Client: The target is a DUF3224 domain-containing protein, with this sequence: MHAKSTFTVADYTPTENPGQVGDLPMIDTAASAGLAYLTKTFTGELSGRSVTWFLGALNQQTGAGSYVALEAISGEICGRSGTFNVVHGASTHGADRTDEHFRIVPDSGTGELVGISGTGTLSIDPDGTHHFDLDYRLPD

The starting binder is a nanobody: QLQLVESGGGLVQAGGSLRLSCTASGSTYLMGWFRQGPGKEREFVAVITVDDGKTYYVDSVKGRFTISRDNAKNTLYLQMNSLKSEDTAVYYCAADSQQLNFLFYWGKGTRVTVSS

Backbone model:
């Protein structure tokens, strides 16, 4: 089953001390690390909103980096309402998007989405439109 | 490769005002300001979303600092009013990578010193 949607980002909130993890000793690398959270609003075959945690690192001289994200989504997929989690991430070497992964977190579904599983993609059009597309399954 | 160029730092007396600027060399989705005070870790100050202009501030600067952006000039601003000695820091402009919509590019920073 497929659900195509677009999204906008709001409430972008980086942590006050990027690169610091509690009281743990910091390890400096060539890539600056950061942690943030944000919200998304989805429009389309998935409609609703999410809260997203981002963790990433980027080398400013090269533009290379990677991120991972965990989202909690509340909404409706093709007429079925509920909540679920996704995990995703990607890398860049400056102008590309590689090493992509995107998975619906097992057994994270509630309501009409109990048992949801699958994958998805994130992409950005040349005009700046953000796409969030699911390839999902539900139990019979 | 996104380049960020900050300006506007300097020496100012407590209670005074200062305006920081940052010009980005390419397209961005999020822009913001961070700062690092003497003997402190780098901390978040403010962020703005390019698409809808929504802003977010750390509590210690709410009501005193204003983040804004001139989209035509691709320039980010931070208006700092009612400055306090604890605002003394190097201020860094940050922007995201459009490929990842998260990671910040960082400028070299601009120094702000607030004297009593």
């Amino acid at each position: 089953m497929h659900a195509k949607s677009t999204f906008t980002v709001a409430d972008y909130t980086p942590t006050e001390n990027p690169g610091q993890v509690g009281d743990l000793p910091m390890i400096d690398t060539a890539a600056s690390a950061g942690l943030a959270y944000l919200t998304k609003t989805f429009t389309g075959e998935l409609s609703g909103r999410s809260v997203t945690w981002f963790l990433g690192a980027l080398n400013q001289q090269t533009g290379a980096g990677s991120y991972v994200a965990l989202e909690a989504i509340s909404g409706e997929i093709c007429g079925r309402s509920g909540t679920f989690n996704v995990v995703h991430g990607a890398s860049t070497h400056g102008a590309d998007r590689t090493d992509e992964h995107f998975r619906i977190v097992p057994d994270s579904g509630t309501g009409e989405l109990v048992g949801i599983s699958g994958t998805g993609t994130l992409s950005i059009d040349p005009d700046g439109t953000h796409h969030f597309d699911l390839d999902y399954r539900l139990p019979d | 490769q996104l380049q960020l160029v900050e300006s506007g730092g300097g020496l100012v007396q407590a209670g005074g005002s200062l305006r920081l600027s940052c010009t980005a060399s390419g397209s961005t989705y999020l822009m913001g300001w961070f700062r690092q005070g003497p003997g402190k870790e780098r901390e978040f100050v403010a962020v703005i979303t390019v698409d809808d202009g929504k802003t977010y501030y750390v509590d210690s600067v709410k009501g005193r600092f204003t983040i804004s952006r001139d989209n035509a000039k691709n320039t980010l601003y931070l208006q700092m009013n009612s400055l306090k000695s604890e605002d003394t820091a190097v201020y860094y402009c940050a922007a995201d990578s459009q490929q990842l919509n998260f990671l910040f590019y960082w400028g070299k920073g601009t120094r702000v010193t607030v004297s009593s």

How does it sit on the target?

Consultant: Mainly through its CDR3 loop. Numbering sequentially along each chain, rather than by an antibody scheme, binder L100 rests on target strand residues S66, Y67 and A90 to T92. Binder F102, L103 and Y105 cover a neighboring surface that includes target F54 and L58, while binder Y29, L30 and F44 meet target V9, Y12 and P14. All structures and binding effects here are computed, and none has been tested experimentally.

Client: What does the first trial, D51->K/Y56->W, do?

Consultant: Predicted binding is stronger, making this the current lead. Binder Y56 touches target T13, whereas the larger tryptophan lies along target V9 to Y12 and hydrogen-bonds to the A10 backbone. Binder D51 has no steady contact, and lysine only grazes target D127 and T129. Broader packing may help, as may replacing a negative charge near an aspartate, but the pair doesn't separate them.

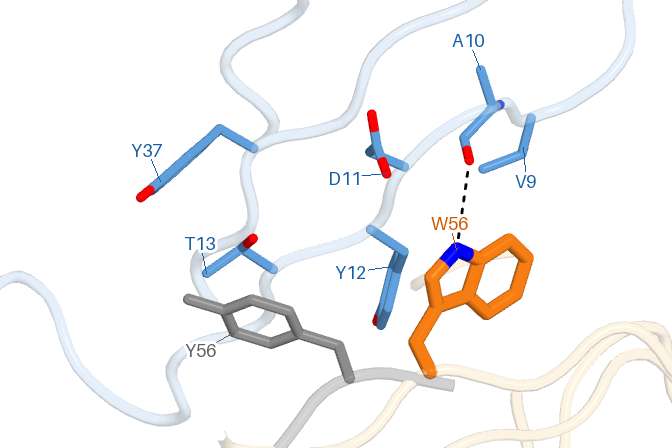
Binder Y56->W beside target V9 to T13, with the old side chain gray, the new one orange and target residues blue. Only one of the repeated predictions is pictured each time, with dashes for its possible hydrogen bonds; a bond that most other predictions lack is treated as absent in the text.

Client: Building on that, what about L100->N/F102->M?

Consultant: It ranks far lower. In the current lead, L100 fills the patch around target Y67, and F102 nestles among target V9, Y12, L38 and F54. The variant cannot be placed reliably, so its contacts are unknown, but giving up a hydrophobic leucine and an aromatic ring plausibly costs central packing.

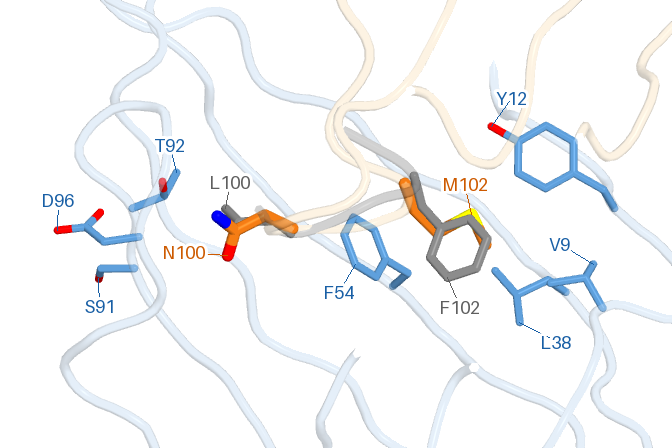
Binder L100->N/F102->M with target Y12, L38, F54 and T92.

Client: And W56->R/Q99->E?

Consultant: Predicted binding is about the same, so the current lead stays. R56 trades tryptophan's contacts for target T13. E99 still lies against target T92, G94 and A95, but loses glutamine's backbone hydrogen bond to target R97, while the backbone of binder F102 gains one to target Y12. Either both substitutions are tolerated or their effects cancel.

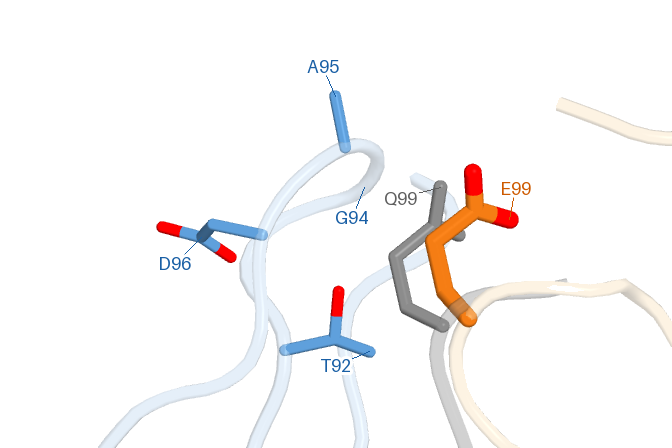
Binder Q99->E near target T92, G94, A95 and D96.

Client: How does N101->Y/F102->I fare?

Consultant: It is expected to reduce affinity. Y101 leans on target F54 and H130 but lacks asparagine's hydrogen bond to that histidine. I102 keeps target Y12 and F54 without reaching V9 and L38 as phenylalanine does. Either the missing bond or the shorter side chain could be responsible.

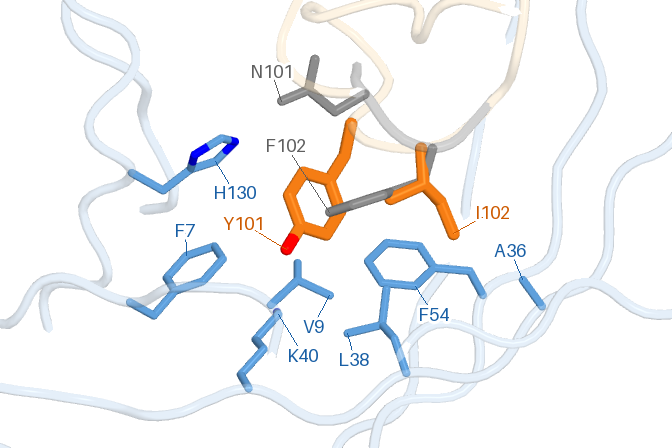
Binder N101->Y/F102->I among target V9, L38, F54 and H130.

Client: What happens with K54->G/L103->F?

Consultant: The pair is predicted to destabilize the complex greatly. Binder K54 hydrogen-bonds to the backbone of target V9 and A10, and L103 fits against target F54 and G56 to L58. No dependable arrangement emerges for the variant. Glycine cannot supply lysine's side-chain bonds, and phenylalanine may be too bulky so close to the strand.

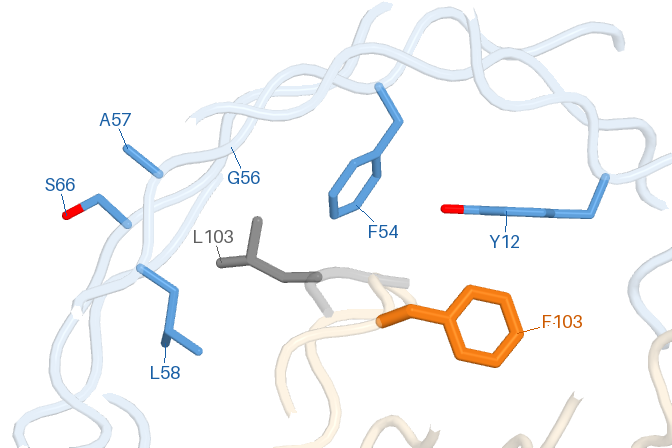
Binder L103->F beside target F54, G56, A57 and L58.

Client: And K54->N/Q98->Y?

Consultant: This is expected to enhance affinity, and both substitutions join the current lead. Binder Q98 only brushes target I124 and P126, whereas tyrosine settles against I124, a nonpolar partner suited to a ring. N54 gives up lysine's hydrogen bonds and scarcely reaches target V9, so those bonds appear dispensable here. Tyrosine is the likelier contributor, though it is not isolated.

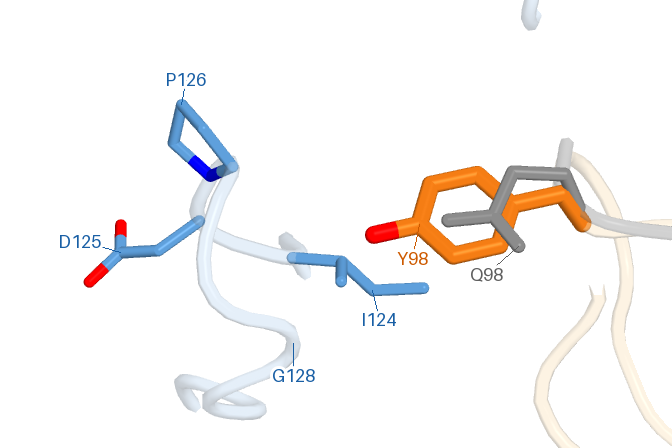
Binder Q98->Y near target I124, D125, P126 and G128.

Client: What does Q99->S/L100->G do?

Consultant: Predicted binding is much weaker. In the current lead, Q99 touches target T92, A95 and D96, and L100 spans target G65 to Y67 and A90 to T92. The variant's placement is uncertain, but shortening one side chain and removing the next would probably leave a hollow in the interface.

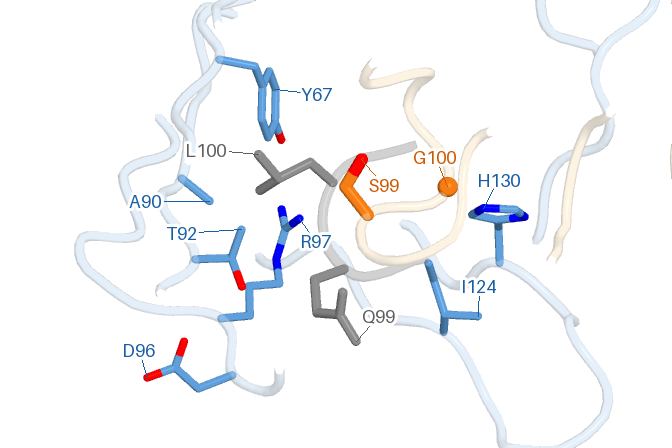
Binder Q99->S/L100->G, overlaid on the current lead's pose, near target Y67, A90, T92 and D96.

Client: How about S97->M/Y105->T?

Consultant: That is expected to hurt considerably. Binder S97 sits just within reach of target L58 and T92, while Y105 covers target L58, Q60 and G63. Without a trustworthy structure for the variant, I can only infer that methionine crowds the loop or that threonine cannot cover the ring's area.

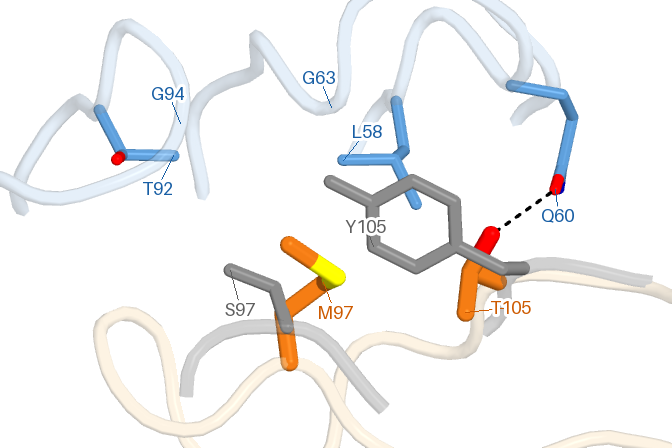
Binder S97->M/Y105->T with target L58, Q60, G63 and T92.

Client: And Y98->F/Q99->D?

Consultant: It ranks far below the current lead. There, Y98 meets target I124, and Q99 adds a backbone hydrogen bond with target R97 to its packing. The new contacts cannot be assigned with confidence. Since glutamate at 99 appears tolerated, charge alone is a poor explanation; aspartate's shorter reach or the missing tyrosine hydroxyl may matter.

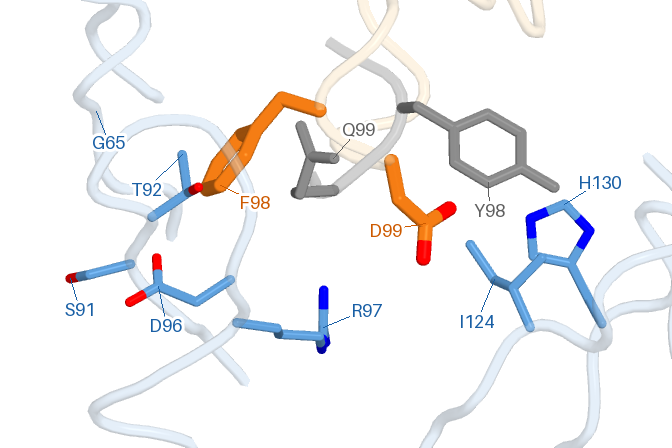
Binder Y98->F/Q99->D, overlaid on the current lead's pose, near target T92, D96, R97 and I124.

Client: What comes of K51->R/W56->R?

Consultant: This pair is predicted to stabilize the complex and is carried forward. R51 keeps lysine's hydrogen bond to the target D127 backbone, then adds a salt bridge to that aspartate and a hydrogen bond to target T129. R56 touches target D11 and T13 in place of tryptophan's broader patch. Because W56->R also occurs in a neutral trial, I suspect R51, whose guanidinium can engage several partners, though neither substitution appears alone.

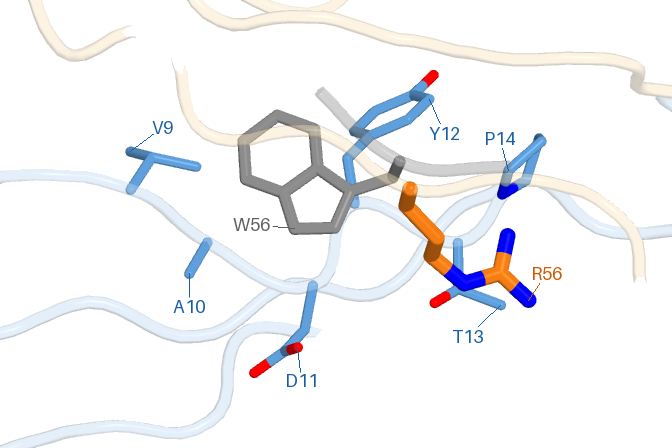
Binder W56->R alongside target V9 to P14.

Client: From there, what about R51->Y/L100->I?

Consultant: Predicted binding is weaker. Y51 touches target T8 and G128 but forfeits arginine's salt bridge and hydrogen bonds. I100 stays in leucine's patch, gaining target F54 while losing G65 and A90. The lost charge pairing is a plausible cause, and isoleucine's branching near the backbone may also fit less well.

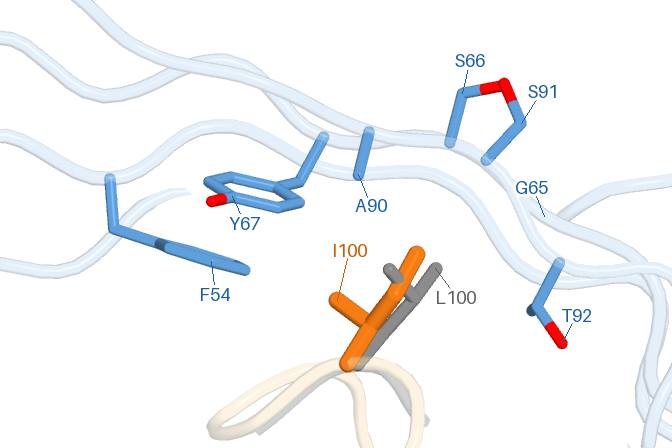
Binder L100->I among target F54, G65 to Y67 and A90 to T92.

Client: How does Q99->H/F104->M compare?

Consultant: It ranks lower. H99 gains a hydrogen bond to the target A95 backbone but loses T92. Binder F104 rests against target Y12, whereas methionine turns to target S32, A33 and L58. Binder R51 also loses its salt bridge and F102 its bond to target Y12, suggesting that the new contacts come at the expense of more useful ones.

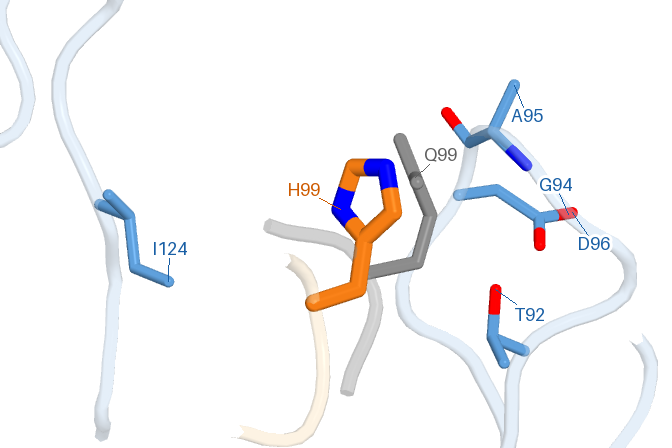
Binder Q99->H near target T92, G94, A95 and D96.

Client: And Y98->F/L103->Y?

Consultant: Those are expected to reduce affinity sharply. In the current lead, Y98 hydrogen-bonds to the target G128 backbone. F98, lacking the hydroxyl, loses that bond and lies against target R97, S123 and I124. Y103 bonds to the backbone of target S32 and G34 but gives up leucine's contact with target F54. Binder R51 also lets go of target D127, so the disturbance seems to spread.

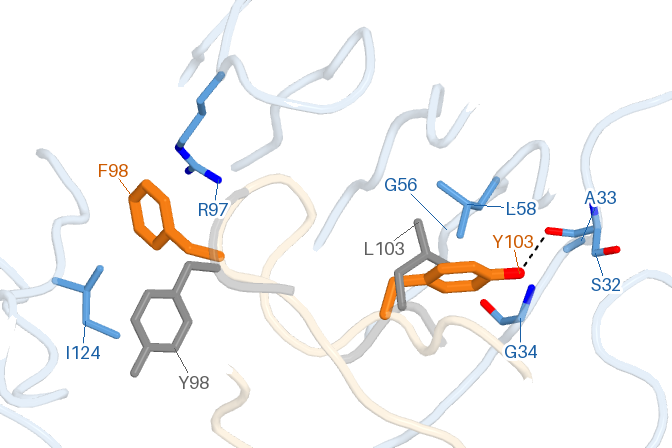
Binder Y98->F/L103->Y with target S32, G34, L58, R97 and I124.

Client: What about Y29->W/R51->G?

Consultant: Predicted binding is far weaker. W29 keeps target H130 but loses tyrosine's packing and hydrogen bond at target V9. G51 makes no lasting contact, leaving none of arginine's links to target D127 through T129. Both losses probably weaken the grip outside CDR3, in unknown proportions.

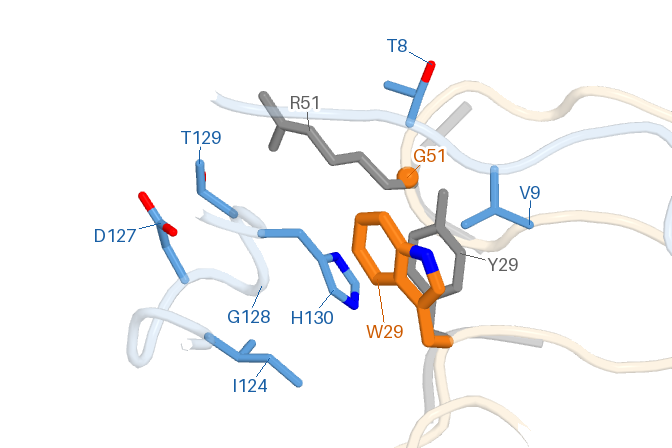
Binder Y29->W/R51->G near target V9 and D127 to H130.

Client: And N54->M/L100->E?

Consultant: It is predicted to destabilize the complex severely. N54 hydrogen-bonds to the target V9 backbone in the current lead, while methionine only skims V9 and A10. E100 touches target F54 and Y67 but abandons the rest of leucine's patch, and binder Q99 loses target T92 and R97. The cost of burying a carboxylate in leucine's place is a likely explanation.

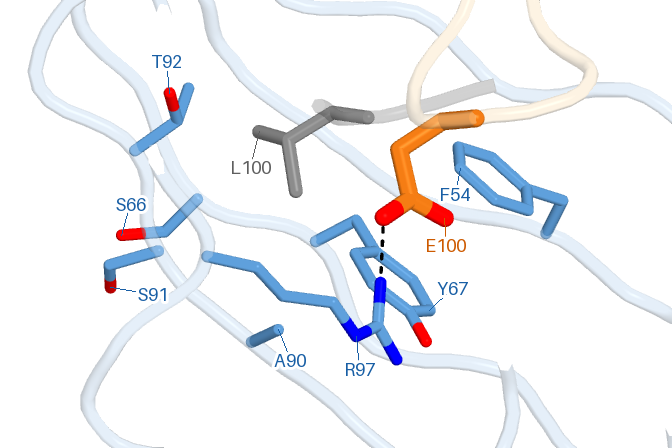
Binder L100->E among target F54, Y67, A90 and T92.

Client: Which design ranks highest overall?

Consultant: The one from the K51->R/W56->R trial. It differs from the start by D51->R/K54->N/Y56->R/Q98->Y, and its predicted binding is much stronger, with moderate confidence in the modeled interface. Its sequence is: QLQLVESGGGLVQAGGSLRLSCTASGSTYLMGWFRQGPGKEREFVAVITVRDGNTRYVDSVKGRFTISRDNAKNTLYLQMNSLKSEDTAVYYCAADSYQLNFLFYWGKGTRVTVSS

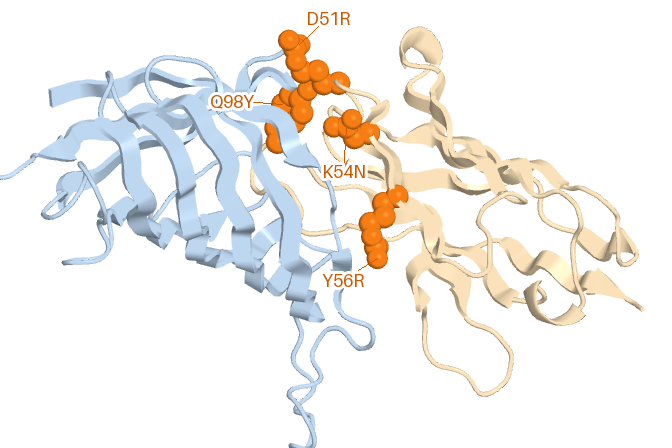
The whole final complex, with the target pale blue, the binder pale orange and side chains that differ from the start as orange spheres.

Client: So what does this target want from a binder?

Consultant: The predictions favor a closely fitted hydrophobic CDR3 against the target's strands: leucine at binder 100 and 103, phenylalanine at 102 and tyrosine at 105, with F104 beside target Y12. Around that core they favor polar anchors: binder R51 for target D127 and T129, Y98 for target I124 and the G128 backbone, Y29 for the target V9 backbone, and N101 for target H130. Binder 54 and 56 appear more flexible, and 99 seems to accept glutamine or glutamate.

Because the substitutions come in pairs, each preference is an inference. Still, the predictions argue against small, polar or charged residues at 100, aromatic rings at 103, removing the rings at 102, 104 or 105, and giving up the positive charge at 51.